# Mutating a nanobody against a Trm112 family protein

The target was a Trm112 family protein from Ectothiorhodospiraceae.

Target sequence: MDVDPKLLEILVCPLTTVSVRALDEARLLRLNRAIARRELRYHDGSVVEVPLDEALTTTDGRIVYRIDDGIPIMLIERAIPTEYMDNWW

Starting nanobody, numbered sequentially along the chain: QVKLQESGGGLVQPGGSLRLSCASSVPTSSLYEIGWYRQAPGKQRELVAGIYSDGRKNYADSVKGRFTISRDDAKNTVFLQMNSLTTEDTAVYYCNAILRDGYIYLRYWGQGTQVTVSS

Folding the sequences together gives this model.
Amino acid sequence: MDVDPKLLEILVCPLTTVSVRALDEARLLRLNRAIARRELRYHDGSVVEVPLDEALTTTDGRIVYRIDDGIPIMLIERAIPTEYMDNWW
Amino acid sequence: QVKLQESGGGLVQPGGSLRLSCASSVPTSSLYEIGWYRQAPGKQRELVAGIYSDGRKNYADSVKGRFTISRDDAKNTVFLQMNSLTTEDTAVYYCNAILRDGYIYLRYWGQGTQVTVSS
Repeated sequence: MDVDPKLLEILVCPLTTVSVRALDEARLLRLNRAIARRELRYHDGSVVEVPLDEALTTTDGRIVYRIDDGIPIMLIERAIPTEYMDNWW
Repeated sequence: QVKLQESGGGLVQPGGSLRLSCASSVPTSSLYEIGWYRQAPGKQRELVAGIYSDGRKNYADSVKGRFTISRDDAKNTVFLQMNSLTTEDTAVYYCNAILRDGYIYLRYWGQGTQVTVSS
């Protein structure tokens, strides 16, 4: 995880205002498998097409945000809900 | 980056009222959200009330109907009017702001102000 730990302490999800933390590798792999099957969608309904290198998740596990080139992309339309992932949190 | 200064806390009897103020070092109109959390001894910090940039308000169930959040963008200040106070409202009240910075949202805290409801 290349994101500064001090930044993580103050980052929040814009949808829920819940704090975020780094997504673990096992869950990242599961999301990338879902991406390969075209089964993962952004909040705006579009299909996630590019695999995730790194990600943040809300501390309740309900929302994921991709990190591209060390930059978290925490736009509301680019939020990735996890509601359809079995045994997720 | 965002400095928040609370005032208005104190000691009050049950059934009484207090008004908290929080002054922001940046325009309150530029914040994604500003509001109040509280923390009682031995408990986790919890949301009390918030107001978004579009004016939408959010309240904890335990304070609905008793507390009112408002803001005055000309003074860069947010207020929490607390009525019908009970001993369960005793806590340190923290001002909290969320600033949007490009693709991310950043949370800032004030130092806190003590509210004590006691006879």

Every structure and outcome here reflects a computed prediction of the interface, and none was measured in a lab.

## Trial 1: Tyr32Ser

Tyr32Ser, in the nanobody's CDR1 loop, made the modelled interaction much weaker than that of the parent, which here was the starting design. The tyrosine had rested against the target's Pro14 and hydrogen-bonded to its backbone. Serine also carries a hydroxyl, but probably too close to the main chain to reach, and it kept no lasting contact. A new hydrogen bond from the binder's Arg107 to the target's Thr17 did not compensate.

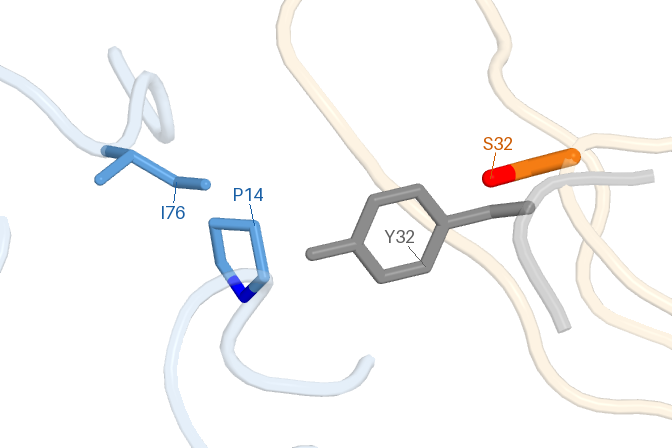
Tyr32Ser near the target's Pro14 and Ile76, with the old side chain in gray, the new one in orange and target residues in blue. Throughout, dashed lines are the polar contacts of just the one model drawn; a bond that most other predictions lack is treated as absent in the text.

## Trial 2: Tyr32Leu

Tyr32Leu was predicted to be severely damaging. The variant could not be placed reliably on the target, so its contacts were unknown. Leucine is hydrophobic but has neither a flat ring to lay against the target's Pro14 nor a hydroxyl for its backbone. Together with the serine result, this suggested that the site favored a ring and hydroxyl in combination.

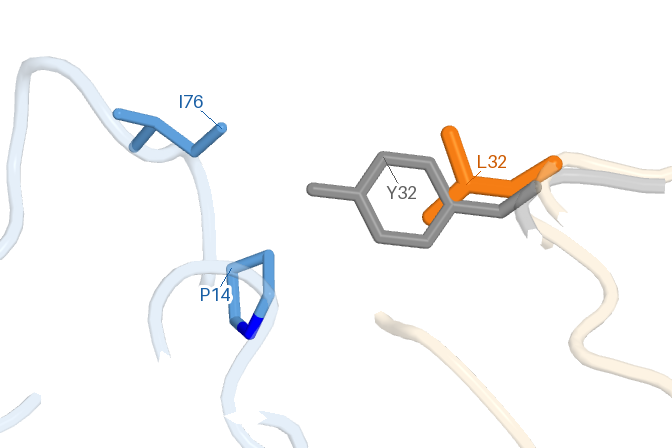
Tyr32Leu beside the target's Pro14 and Ile76.

## Trial 3: Ile104Lys

With Ile104Lys, in CDR3, the modelled interaction became far weaker. The parent's isoleucine sat in a nonpolar patch formed by the target's Leu7, Leu11, Pro72 and Met74, while the lysine variant had no dependable binding arrangement. Burying a charge among such residues means stripping away its water without supplying a partner, a likely cause of the loss.

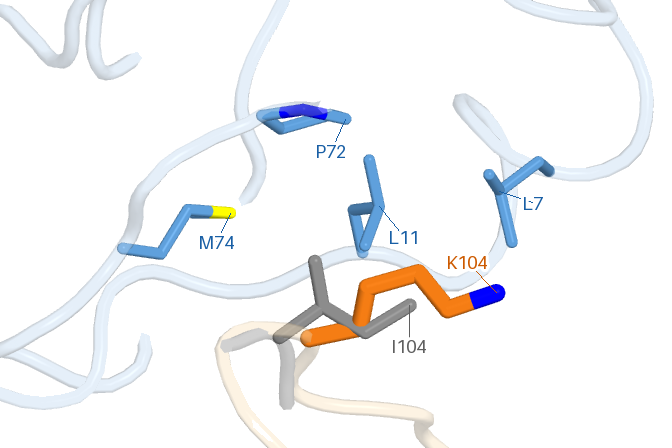
Ile104Lys laid onto the parent's pose, among the target's Leu7, Leu11, Pro72 and Met74.

## Trial 4: Ile98Lys

The CDR3 mutation Ile98Lys was predicted to do heavy damage. Isoleucine had nestled against the target's Val12 and Thr17, and with lysine the position of the nanobody became uncertain. The methyl groups of valine and threonine plausibly suited a compact hydrocarbon better than a long, charged chain.

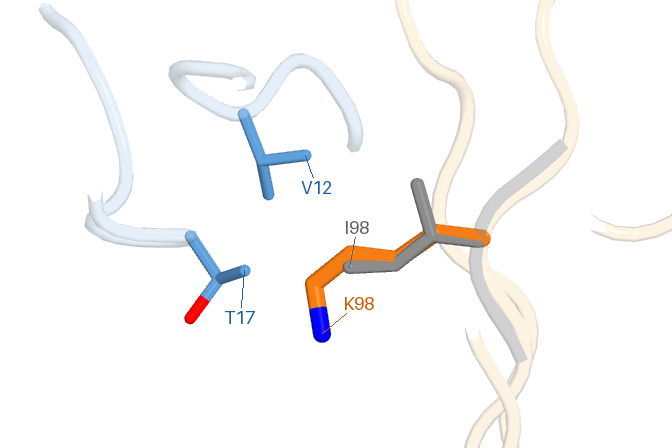
Ile98Lys superimposed on the parent's pose, with the target's Val12 and Thr17.

## Trial 5: Leu106Ile

Leu106Ile, also in CDR3, was predicted to be tolerated, but it brought no clear gain and was not kept. Leucine had touched the target's Ile10 and Leu11, whereas isoleucine retained only Ile10. These side chains have the same size and differ in where they branch, so similar hydrophobic bulk seemed enough to preserve the fit.

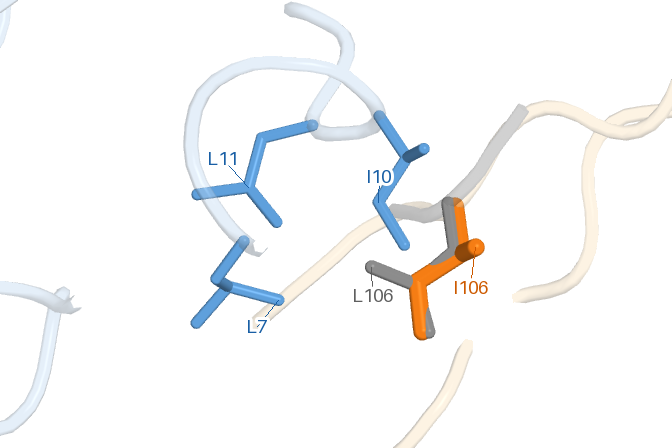
Leu106Ile next to the target's Leu7, Ile10 and Leu11.

## Trial 6: Tyr103Trp

The modelled interaction got weaker with Tyr103Trp. This CDR3 tyrosine had lain against the target's Ile73 and Leu75, with a main-chain hydrogen bond to the backbone of Met74. Tryptophan preserved all of that and also reached the target's Ile71. The contacts did not explain the decline, but they showed that touching more of the target need not help.

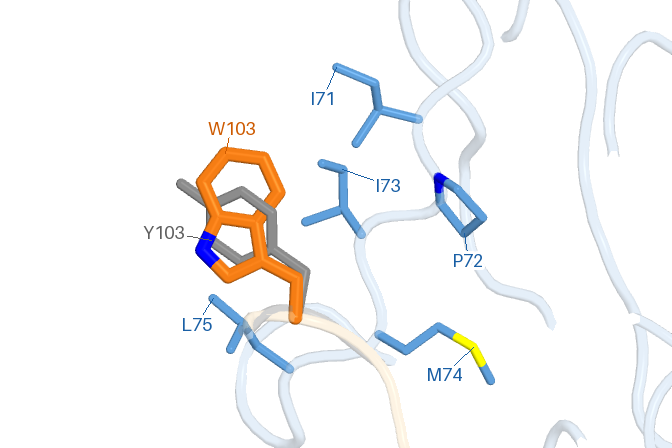
Tyr103Trp along the target stretch from Ile71 to Leu75.

## Trial 7: Arg107Val

Arg107Val, in CDR3, weakened the modelled interaction sharply. Arginine had paired its backbone with that of the target's Ile10, leaned on Val12 and hydrogen-bonded to the backbone of Thr17. No trustworthy complex emerged for the variant. Valine's short side chain cannot donate a hydrogen bond, so losing the link to Thr17 was probably part of the cost.

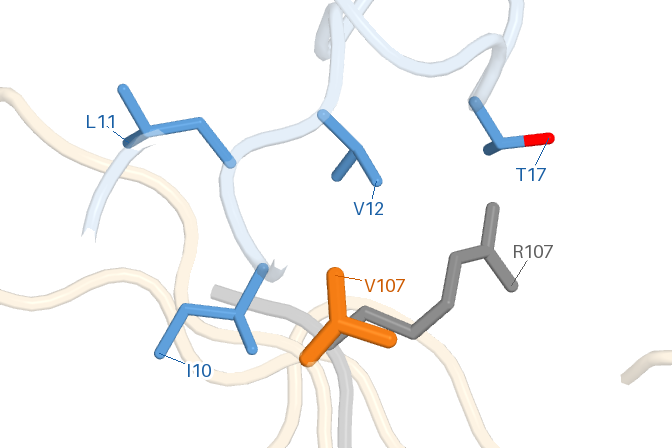
Arg107Val placed on the parent's pose, near the target's Ile10, Leu11, Val12 and Thr17.

## Trial 8: Ile98Val

Ile98Val came out as highly damaging in the prediction. Valine, one carbon smaller than isoleucine, stayed against the target's Val12 but no longer reached Thr17. The binder's Arg107 gained a hydrogen bond to that threonine without rescuing the design. Such a large effect from so small a trim suggested a closely fitted site.

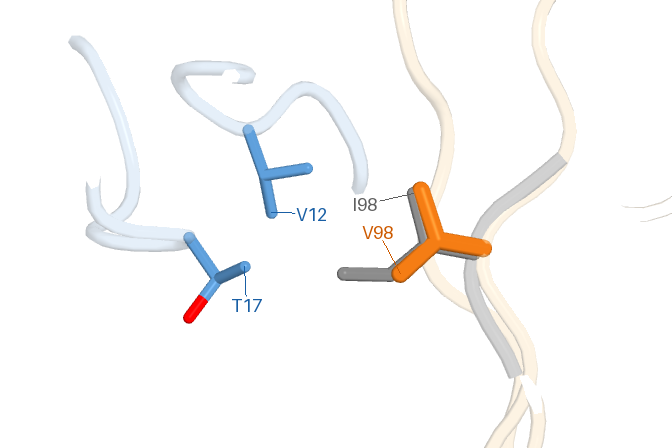
Ile98Val facing the target's Val12 and Thr17.

## Trial 9: Leu106Tyr

Leu106Tyr left the modelled interaction much weaker. Leucine had fitted against the target's Ile10 and Leu11, but the tyrosine variant found no well-defined placement. Since isoleucine had been accepted here, the larger, rigid ring or its polar tip may have been more than this surface could accommodate.

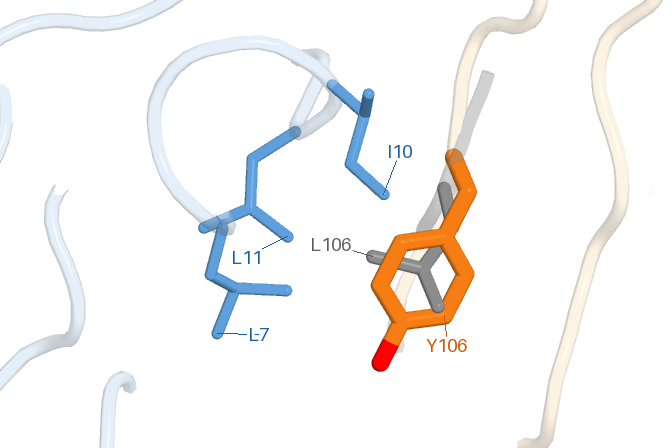
Leu106Tyr with the target's Leu7, Ile10 and Leu11.

## Trial 10: Ile98Ser

The prediction for Ile98Ser was strongly damaging. The parent's contacts with the target's Val12 and Thr17 gave way to a complex too uncertain to interpret. Serine is smaller than valine and polar as well, so it presumably supplied even less of the nonpolar surface that isoleucine had offered.

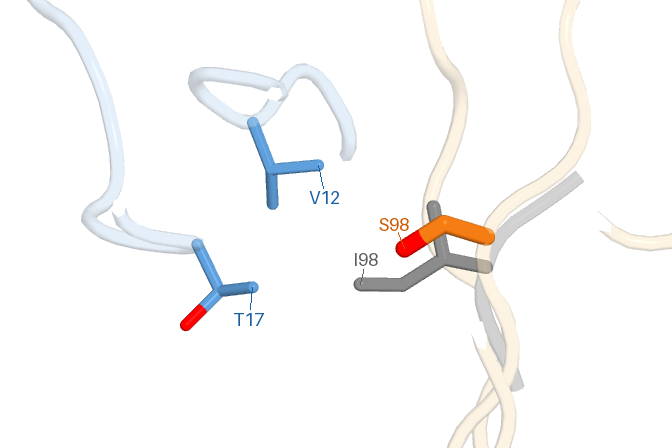
Ile98Ser close to the target's Val12 and Thr17.

## Trial 11: Arg107Gly

Arg107Gly made the modelled interaction weaker. Glycine kept the backbone hydrogen bond with the target's Ile10 but lost arginine's contacts with Val12 and Thr17, while the binder's Tyr37 picked up a hydrogen bond to Thr17. The setback was milder than with valine, so the missing arginine could not explain both results alone. Valine's branching next to the backbone may have imposed an extra penalty.

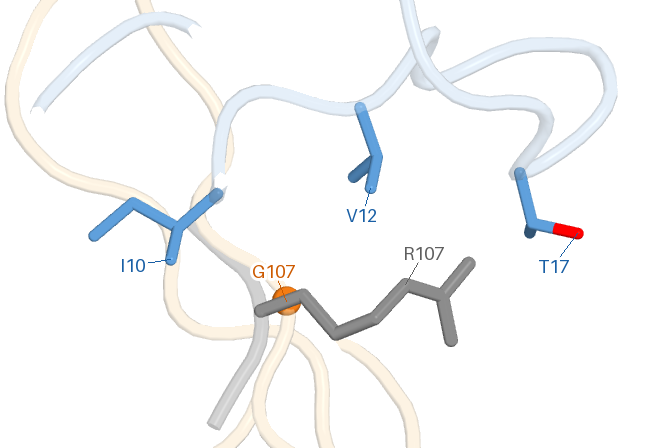
Arg107Gly alongside the target's Ile10, Val12 and Thr17.

## Trial 12: Ile98Leu

After Ile98Leu, the modelled interaction was far weaker, and the nanobody's placement was in doubt. Leucine has the same atoms as isoleucine but branches one carbon farther out. Hydrophobicity and size therefore appeared insufficient, and the fit against the target's Val12 and Thr17 probably depended on isoleucine's particular shape.

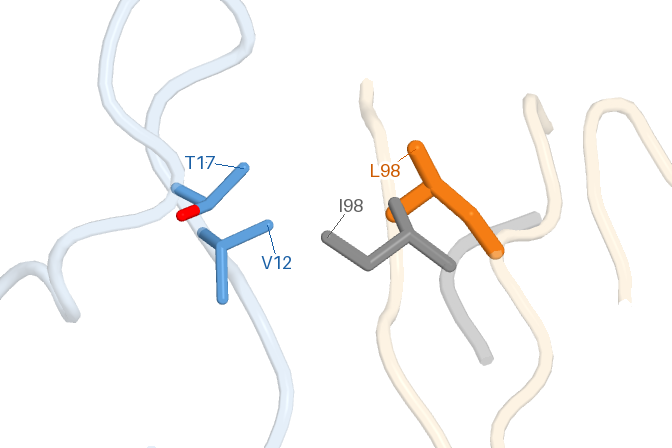
Ile98Leu opposite the target's Val12 and Thr17.

## Trial 13: Leu106Gly

Leu106Gly was predicted to be very damaging. It removed the side chain that had covered the target's Ile10 and Leu11, and no convincing binding geometry remained. Glycine may also have loosened the loop. Taken with isoleucine and tyrosine, it pointed to a preference for a medium-sized aliphatic residue.

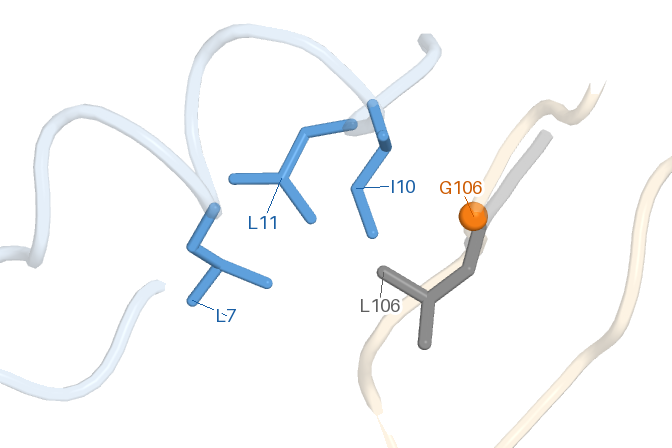
Leu106Gly near the target's Leu7, Ile10 and Leu11.

## Trial 14: Tyr103Gly

Tyr103Gly greatly weakened the modelled interaction. In principle glycine could still form the backbone hydrogen bond with the target's Met74, but it had nothing to set against Ile73 and Leu75, and the predicted arrangement was unreliable. Tryptophan had cost less, suggesting that a ring mattered here and that tyrosine's fitted better.

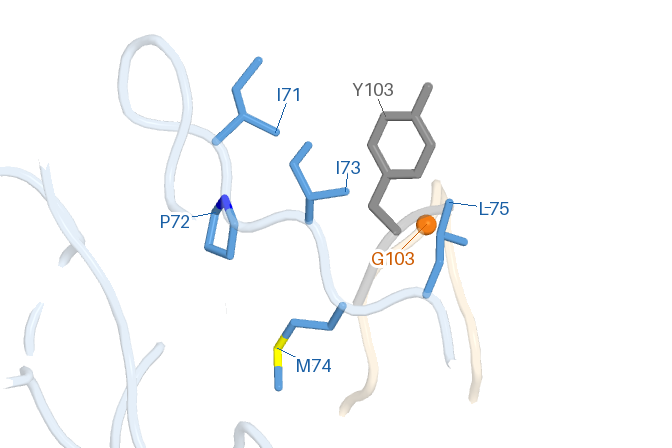
Tyr103Gly overlaid on the parent's pose, beside target residues Ile71 to Leu75.

## Trial 15: Tyr105His

Tyr105His, in CDR3, was predicted to be seriously damaging. Tyrosine had lain against the target's Val12 and Pro14 and shared a backbone hydrogen bond with Val12. The variant's contacts could not be assigned with confidence. Histidine is aromatic too, but its smaller, more polar ring was probably a poor match for these nonpolar neighbors.

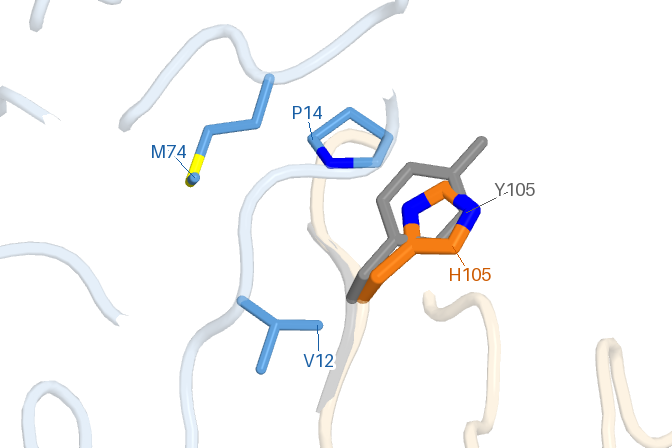
Tyr105His among the target's Val12, Pro14 and Met74.

## Trial 16: Glu33Leu

With Glu33Leu, in CDR1, the modelled interaction got stronger, and the variant became the new parent. Both glutamate and leucine only grazed the target's Thr17, so no new contact accounted for the gain. One possibility was that removing a charge from the rim of a largely hydrophobic interface made that area easier to shield from water.

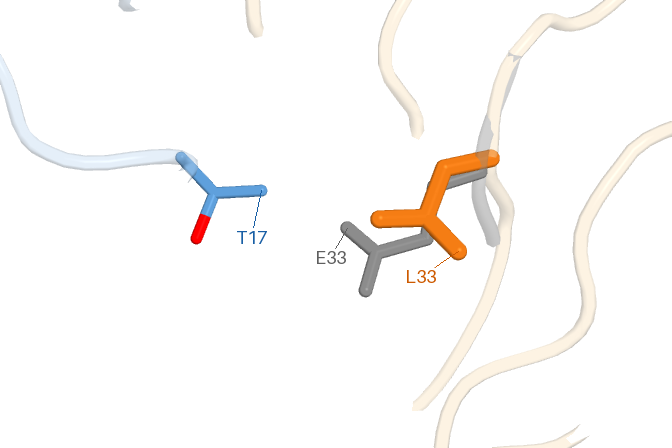
Glu33Leu next to the target's Thr17.

## Trial 17: Ser53Ile

Ser53Ile, in CDR2, was predicted to be advantageous and was carried forward along with Glu33Leu. Neither serine nor isoleucine touched the target consistently, which left the improvement unexplained. A bulkier, branched residue might have influenced the nearby loops, but that was only a guess.

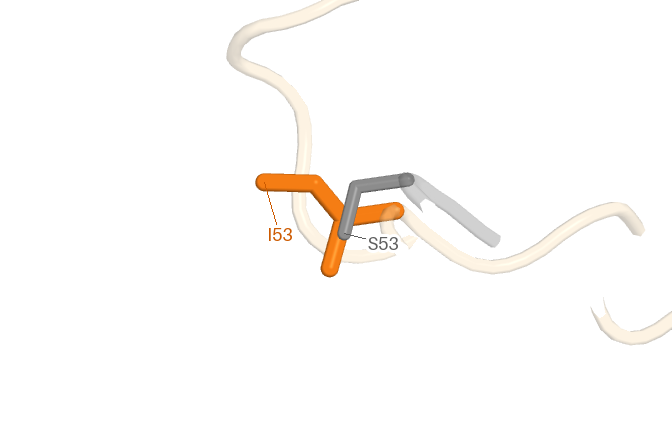
Ser53Ile, with no target residue close enough to be drawn.

## Trial 18: Tyr108His

Tyr108His left the modelled interaction essentially unchanged, and the parent kept its tyrosine. This CDR3 residue had only brushed the target's Ile10, and histidine made no persistent contact. The same substitution had been costly at position 105, probably because that ring lay within the interface while this one sat at its edge.

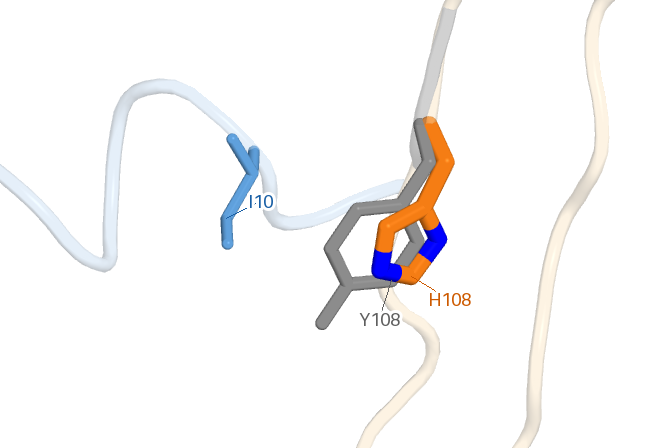
Tyr108His beside the target's Ile10.

## Trial 19: Ile98Tyr

Ile98Tyr made the modelled interaction much weaker than the parent's and was dropped. The variant had no clear resting place on the target. A large ring probably could not fit where isoleucine had met the target's Val12 and Thr17, consistent with a site that had also rejected smaller, charged and differently branched side chains.

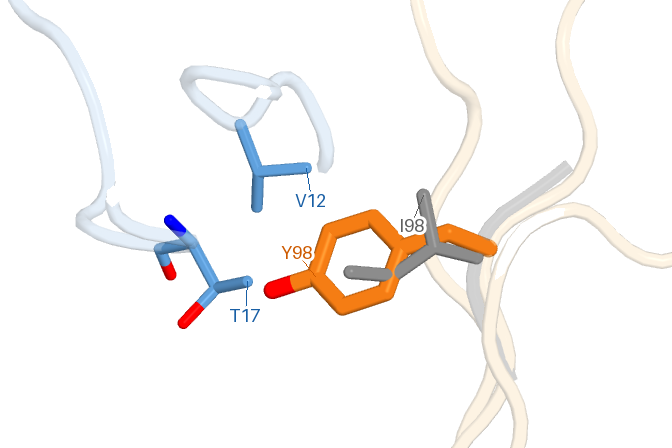
Ile98Tyr laid onto the parent's pose, with the target's Val12 and Thr17.

## The final design: Glu33Leu and Ser53Ile

The best design combined Glu33Leu and Ser53Ile, and its modelled interaction was far stronger than that of the starting nanobody. Its interface was predicted with confidence and rested on the same binder residues as at the start.

Final sequence: QVKLQESGGGLVQPGGSLRLSCASSVPTSSLYLIGWYRQAPGKQRELVAGIYIDGRKNYADSVKGRFTISRDDAKNTVFLQMNSLTTEDTAVYYCNAILRDGYIYLRYWGQGTQVTVSS

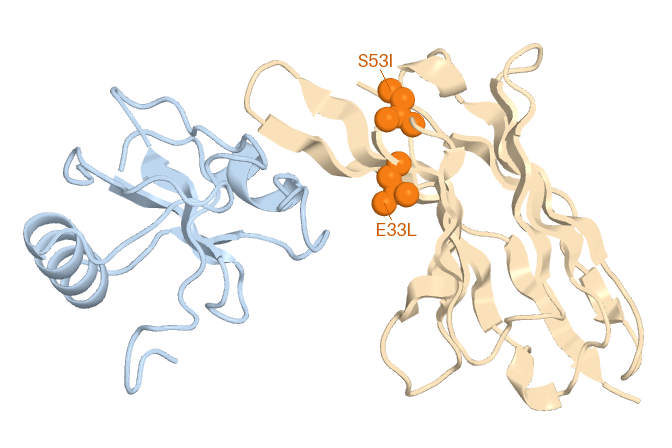
The whole final complex, with the target in pale blue, the binder in pale orange and the side chains from Glu33Leu and Ser53Ile as orange spheres.

## What this target wanted from a binder

The predictions favored a CDR3 that formed backbone hydrogen bonds with the target's Ile10, Val12 and Met74 and covered the surrounding nonpolar surface with closely fitted side chains. On the binder, that meant isoleucine specifically at 98, a hydrophobic residue such as isoleucine at 104, and leucine or isoleucine at 106. Tyrosine was preferred at 103, against the target's Ile73 and Leu75, and at both 105 and CDR1 position 32, against its Pro14. Arginine at 107 supplied the reach to cover the target's Val12 and hydrogen-bond to Thr17.

The changes to avoid were putting lysine into hydrophobic contacts, trimming side chains at the interface, and introducing larger rings there. Even conservative swaps were often predicted to be damaging. The computed gains came from leaving that core intact and changing residues at or beyond its edge, with leucine at 33 and isoleucine at 53.